Engineer: The target is a transducer protein from Bacteroidaceae, possibly a single domain of it: MAQNMMTMNRDDLLELKKRMENALDNDLLEDESFDINEFEEEVCTMEQDLEDYLPAARSSERKLITNILQLIAKVKDEYEFFDAAAERRALFPNGEDDY

The starting nanobody, numbered sequentially: QVQLQESGGGLEQPGGSLRLSCATSGVILSLKSVGWYRQAPGKQRELVATFIRFGGTNYADFVEGRFTISRDNAKNTVYLQMNGLRPEDTAVYYCHATRREARLGLEYDYWGQGTQVTVSS

Co-folded model of the target and the binder:
């Protein structure tokens, strides 16, 4: 029978938490070097990893992972993931302020 | 595209120590795994040590506690501290990373050019 509990790297979890908190506390889109598509890719792959690990995580790590997943959900909403740019263009047919 | 650059290889005596460095072009947390492989002349490339994102570390059995993988996320750098070096540790040491793509679920491998470690009396 496979072991159902695993030890997570807490430093990685705390770093991800800090990155998500920073994204919520600051408007990263103001930085000209910020790449929203790369950000979405990274956040989504890390989210998938956490969701995969969650059933096997120890209880203290599970609480931290769940908190991080909630932060990710807020970041996704704040930065309009899931091709929100295409949806936003449908809502604003004049585009990006071409006045 | 992840770029990996190794350094710190060289010539050492048996029982000696070396510290290898791998500079990554991007944030280490964006990599699903990052670590070290080695290849001796005429042999297949083999795992030495690796970090798994959010997980632990994996070491090959031949390491026998002599090597320690570490990282500095602020500097985007992974290290291999090699102690108790033996002639059989002579090899080219490669930094290796994998990255997972979210939408397609694909995984990509990236390799550095390698750094030579030679252990001889």
């Amino acid at each position: 029978m496979a072991q159902n509990m695993m030890t997570m790297n807490r430093d990685d979890l705390l770093e991800l938490k800090k990155r998500m908190e920073n994204a919520l506390d600051n408007d990263l889109l103001e930085d000209e070097s910020f790449d929203i598509n790369e950000f979405e890719e990274e956040v989504c792959t890390m989210e998938q990893d956490l969701e995969d690990y969650l059933p096997a995580a120890r209880s203290s790590e599970r609480k931290l992972i769940t908190n991080i997943l909630q932060l990710i959900a807020k970041v996704k909403d704040e930065y309009e993931f899931f091709d929100a740019a295409a949806e936003r263009r449908a809502l604003f047919p004049n585009g990006e302020d071409d006045y | 595209q992840v770029q990996l650059q190794e350094s710190g290889g060289g010539l050492e005596q048996p029982g000696g120590s070396l510290r290898l460095s791998c500079a990554t072009s991007g944030v280490i947390l964006s990599l699903k795994s990052v670590g070290w492989y080695r290849q001796a002349p005429g042999k297949q490339r083999e795992l030495v040590a690796t970090f798994i994102r959010f997980g632990g570390t994996n070491y090959a059995d031949f390491v026998e506690g002599r090597f320690t993988i570490s990282r500095d996320n602020a500097k985007n750098t992974v290290y291999l501290q090699m102690n108790g070096l033996r002639p059989e540790d002579t090899a080219v040491y490669y930094c290796h990373a994998t990255r997972r793509e979210a939408r397609l679920g694909l995984e990509y491998d990236y390799w550095g050019q390698g750094t030579q470690v030679t252990v001889s009396s």

Analyst: All structures and binding effects here are computed, not measured.

Engineer: What does L29I do in CDR1?

Analyst: It is predicted to diminish binding. Like leucine, isoleucine rests against the target's Asp12, Glu15, Leu16 and Met46, so the contacts don't explain the drop.

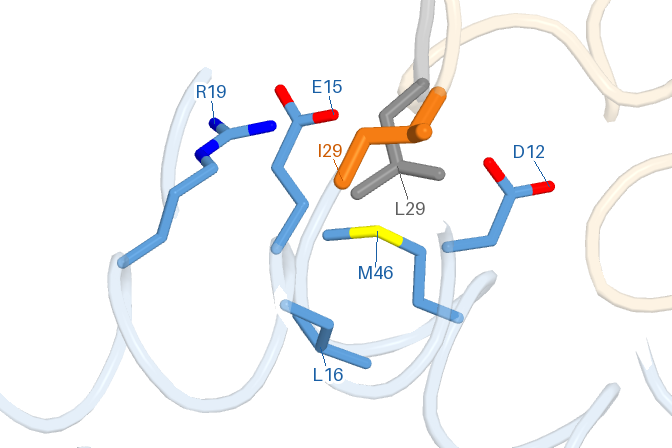
L29I beside Asp12, Glu15, Leu16 and Met46, with the old side chain gray, the new one orange and target residues blue. Dashes in these pictures mark polar contacts in a single prediction; the discussion ignores those that don't recur across predictions.

Engineer: And S30I, next door?

Analyst: That mutant ranks lower. Both side chains touch the target's Glu42, but isoleucine may be a poorer neighbor for a carboxylate than polar serine.

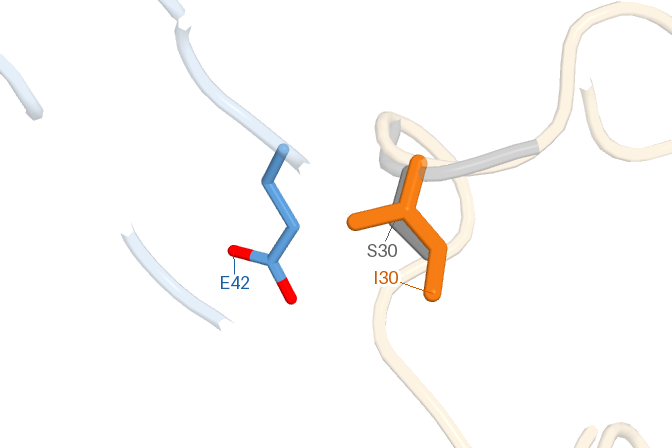
S30I beside the target's Glu42.

Engineer: How about R53T in CDR2?

Analyst: It is predicted to be harmless, with no gain, so arginine stays. Threonine gives up a salt bridge to the target's Asp49, packing on Met46 and a backbone hydrogen bond to Tyr53. New contacts elsewhere, including binder Val27 against target Glu42, may compensate.

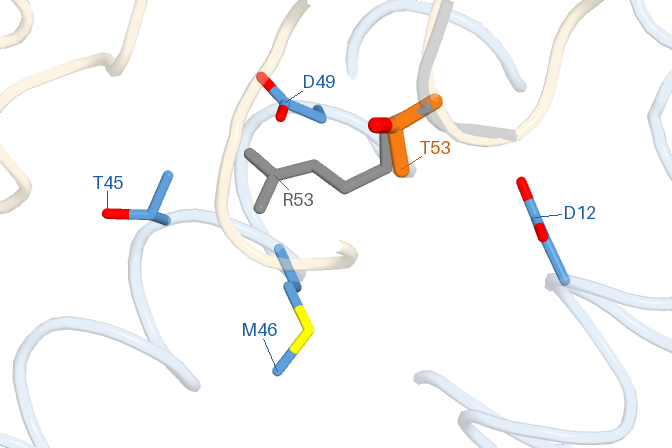
R53T with the target's Asp12, Thr45, Met46 and Asp49.

Engineer: What happens with V27S+K32R+G56T+R100T?

Analyst: This mutant is predicted to bind more tightly and becomes the current lead. Arg32 keeps lysine's salt bridge to the target's Asp49, and Thr56 packs against target Thr7, which glycine only grazed. Ser27 stays peripheral, while Thr100 surrenders arginine's bridges to target Asp49 and Asp52. No single substitution can be credited.

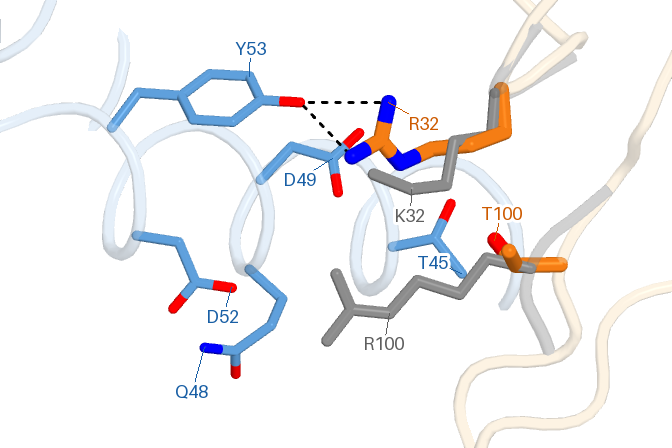
R100T and K32R near the target's Thr45, Asp49 and Asp52.

Engineer: What about F54L+G55V on top of that?

Analyst: The pair is predicted to boost binding and is carried forward. Leu54 covers less of the target than phenylalanine but retains the backbone hydrogen bond with Asn9 and packing on Asp12, Met46, Leu50 and Tyr53. Val55 settles against target Met6, Met8 and Tyr53, where glycine offered little. The pose shifts, and binder Arg32 now also reaches target Asp52 and Tyr53. The two side chains may share this hydrophobic patch more effectively.

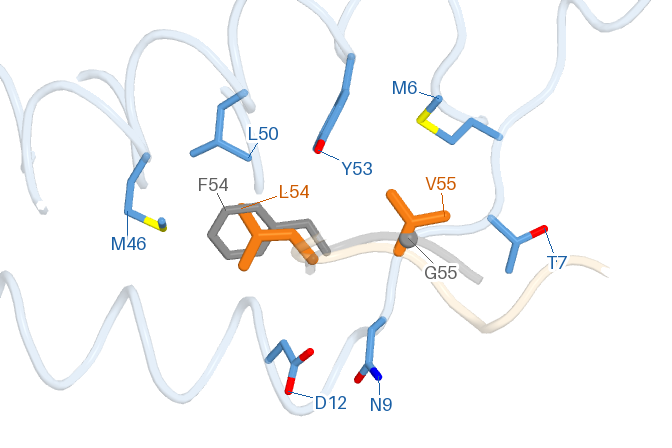
F54L and G55V among the target's Met6, Asn9, Met46, Leu50 and Tyr53.

Engineer: How does L54D+T56G+R103Q+G105E fare?

Analyst: It ranks far lower, with no reliable binding pose. Aspartate puts charge where Leu54 met hydrophobic residues, and glycine removes the Thr56 side chain from target Thr7 and Asn9. Gln103 cannot keep arginine's salt bridge to target Glu40, and Glu105 adds negative charge facing an acidic target. Any of these could contribute.

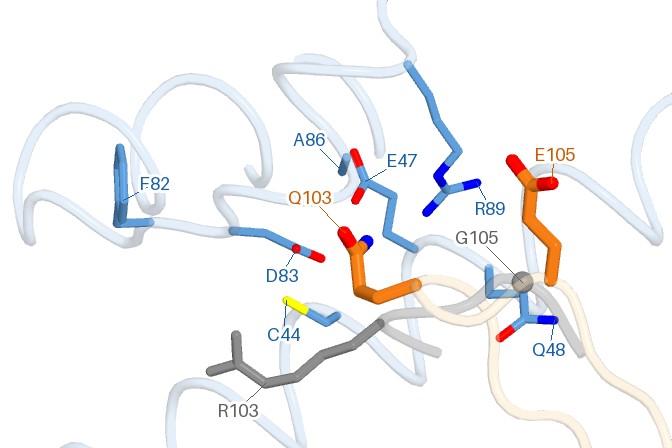
R103Q and G105E, overlaid on the earlier pose, near the target's Glu47, Gln48 and Phe82.

Engineer: And L104F+L106I in CDR3?

Analyst: Those are predicted to be very harmful. Neither new side chain holds a steady contact, and the leucines contributed little directly. Binder Arg32 loses its packing on target Asp52 and Tyr53, and Leu54 trades target Met46 for Leu16, suggesting an indirect effect through loop shape.

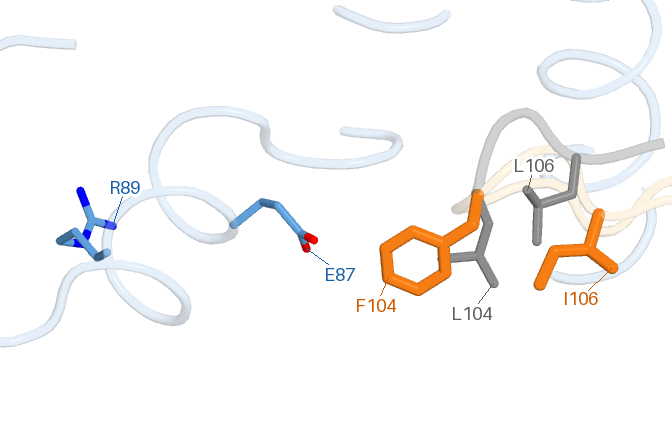
L104F and L106I with the target's Glu87 and Arg89.

Engineer: What comes of V55N+R103H?

Analyst: Much weaker binding is predicted, and the placement becomes uncertain. Polar asparagine probably suits the target's Met6, Met8 and Tyr53 less than valine does. Histidine, shorter and mostly neutral, is unlikely to reproduce arginine's bridge to target Glu40 or its hydrogen bond to the Phe82 backbone.

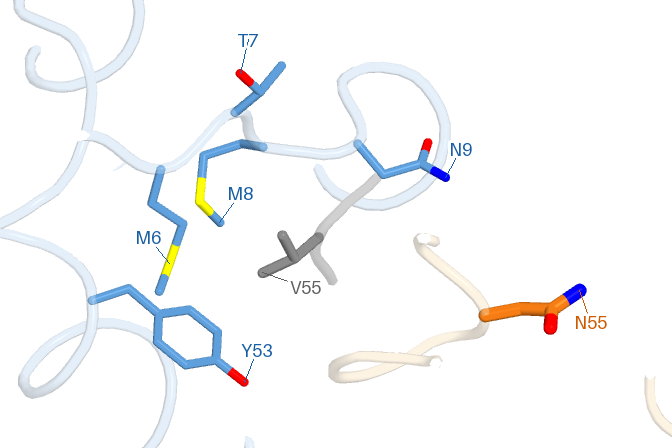
V55N, overlaid on the earlier pose, beside the target's Met6, Met8 and Tyr53.

Engineer: Where does L54Y+E101N land?

Analyst: Far below the current lead, with no dependable predicted pose. Glu101 only brushed the target's Gln48, whereas Leu54 sat against Met46 and Leu50. Phenylalanine fitted there earlier, so tyrosine's hydroxyl, or crowding beside binder Val55, may be the trouble, though Asn101 could also matter.

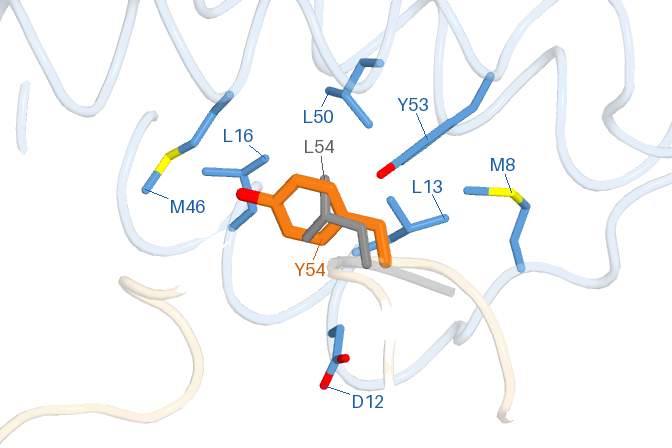
L54Y among the target's Leu13, Leu16, Met46, Leu50 and Tyr53.

Engineer: What about R53G+L104Y+G105N+L106I?

Analyst: It is predicted to diminish binding sharply, leaving no convincing pose. Glycine removes the side chain bridging to target Asp49 and may loosen CDR2. The other three positions hardly touched the target but could shape CDR3, so the cause is unresolved.

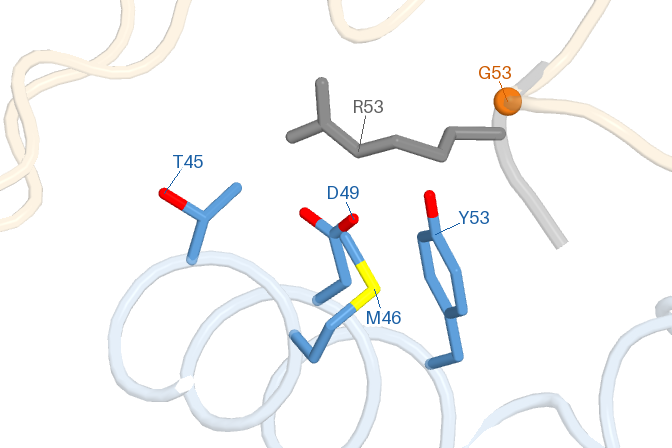
R53G, overlaid on the earlier pose, near the target's Met46, Asp49 and Tyr53.

Engineer: And R32H+R103N?

Analyst: This mutant ranks much lower and lacks a reliable pose. Arg32 paired with the target's Asp49 and Asp52, and Arg103 with Glu40. Losing both long, positive side chains plausibly costs those attractions.

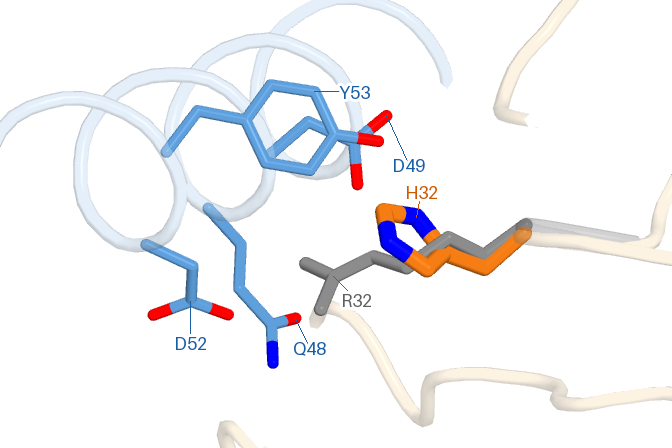
R32H, overlaid on the earlier pose, facing the target's Asp49, Asp52 and Tyr53.

Engineer: How does R32N+I52M+L104I+G105F do?

Analyst: It is predicted to bind far more weakly, with its position unsettled. Asparagine cannot form salt bridges to the target's aspartates, and methionine alters a side chain that leaned on target Tyr53. The CDR3 substitutions, at positions with little contact, might also distort that loop.

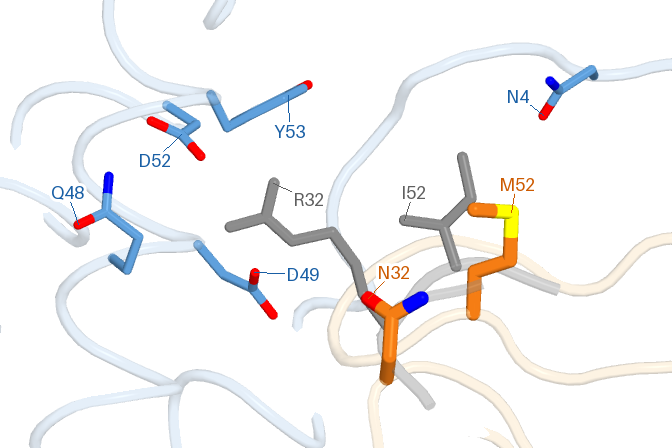
R32N and I52M near the target's Asp49, Asp52 and Tyr53.

Engineer: What is the effect of R32M+V55S?

Analyst: The combination is predicted to be severely harmful, and no clear pose emerges. Methionine has much of arginine's reach but no charge for target Asp49 and Asp52. Serine offers less nonpolar surface than valine to target Met6, Met8 and Tyr53. Their effects can't be separated.

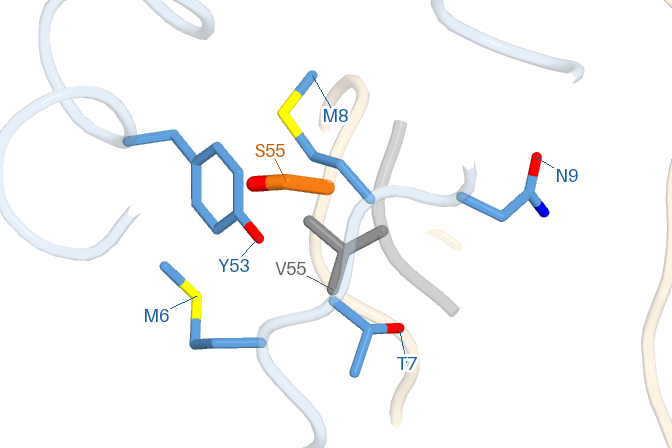
V55S beside the target's Met6, Met8 and Tyr53.

Engineer: And A102T by itself?

Analyst: It ranks far lower. Alanine nestled against the target's Cys44 and Gln48, with a backbone hydrogen bond to the latter. Threonine retains only the Gln48 packing, the pose moves, and binder Arg32 no longer packs on target Asp52 and Tyr53. The spot seems too tight for a branched side chain.

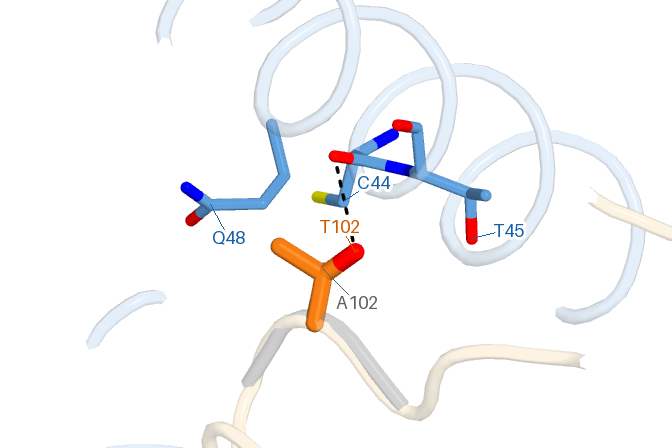
A102T near the target's Cys44, Thr45 and Gln48, with the old binder overlaid on the new pose.

Engineer: What does R53H alone do?

Analyst: It is predicted to diminish binding greatly, with no trustworthy pose. Arginine lay along the target's Met46 and paired with Asp49. Threonine was tolerated in the starting design, so lost charge alone is an incomplete explanation. The ring may fit badly, or the shifted pose may depend more on arginine.

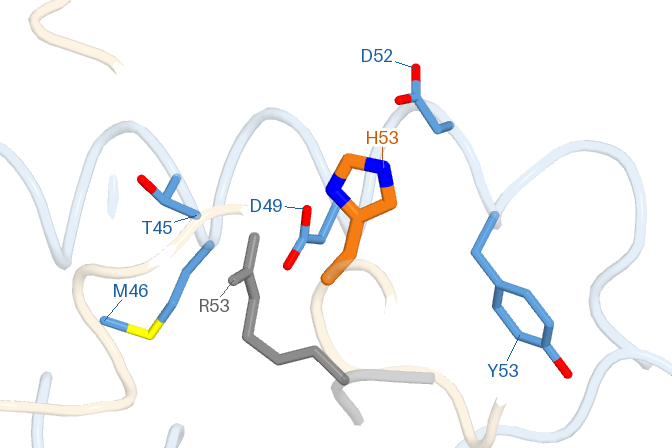
R53H near the target's Met46, Asp49 and Tyr53.

Engineer: How about L29R?

Analyst: It is predicted to be helpful and becomes the current lead. Leucine had already drifted off the target, and arginine makes no steady contact either. Binder Leu106 gains a backbone hydrogen bond to target Gln48. Long-range attraction to the acidic target might help, but local contacts don't explain the gain.

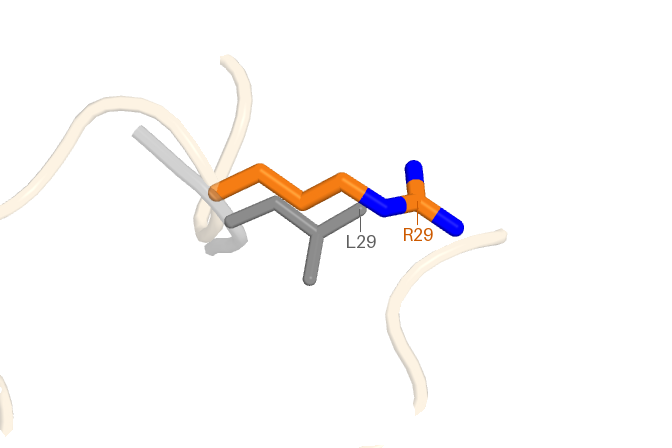
L29R, with no target residue close enough to be drawn.

Engineer: And I52F+R53W+L54V+E101Y?

Analyst: That mutant is predicted to bind much more weakly, without a credible pose. Bulky rings replace Ile52, which touched target Tyr53, and Arg53, which bridged to target Asp49. Val54 has less reach toward target Met46 and Leu50, while Tyr101 changes a marginal contact. Crowding in CDR2 is one possible cause.

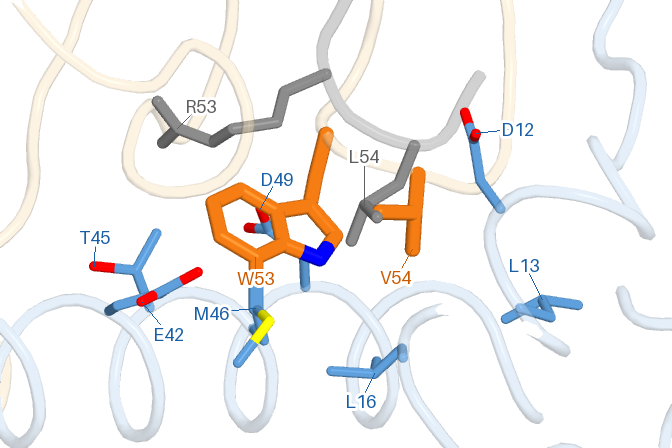
L54V and R53W near the target's Leu16, Met46 and Asp49.

Engineer: Which design comes out best overall?

Analyst: The one carrying V27S+L29R+K32R+F54L+G55V+G56T+R100T. It ranks far above the start, with a confidently predicted interface: QVQLQESGGGLEQPGGSLRLSCATSGSIRSLRSVGWYRQAPGKQRELVATFIRLVTTNYADFVEGRFTISRDNAKNTVYLQMNGLRPEDTAVYYCHATRTEARLGLEYDYWGQGTQVTVSS

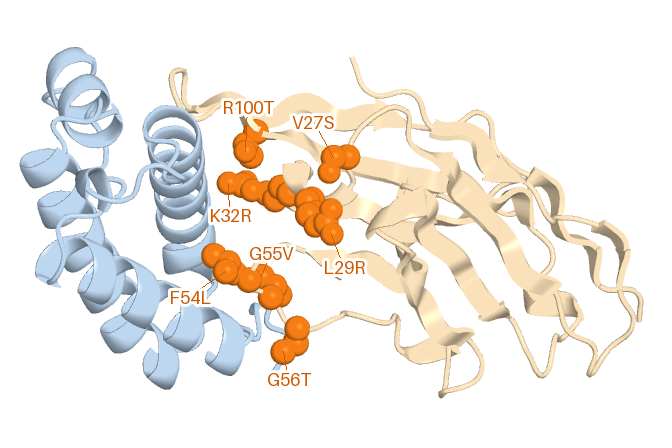
The final complex, target pale blue and binder pale orange, with side chains that differ from the start as orange spheres.

Engineer: So what does this target want from a binder?

Analyst: The predictions favor hydrophobic packing flanked by positive charge. In CDR2, Ile52, Leu54 and Val55 together cover the target's Met8, Met46, Leu50 and Tyr53, while Leu54 and Thr56 make backbone hydrogen bonds with target Asn9 and Thr7. Binder Arg32 pairs with target Asp49 and Asp52, and binder Arg53 also engages Asp49. In CDR3, small Ala102 fits against target Cys44, with Thr100 and the backbones of Ala102 and Leu106 holding target Gln48.

The clearest things to avoid are threonine at binder position 102 and, in this pose, histidine at 53. The predictions also disfavor polar residues at 54 and 55, loss of charge at 32 or 103, and changes at 104 to 106, though that evidence comes only from combined substitutions.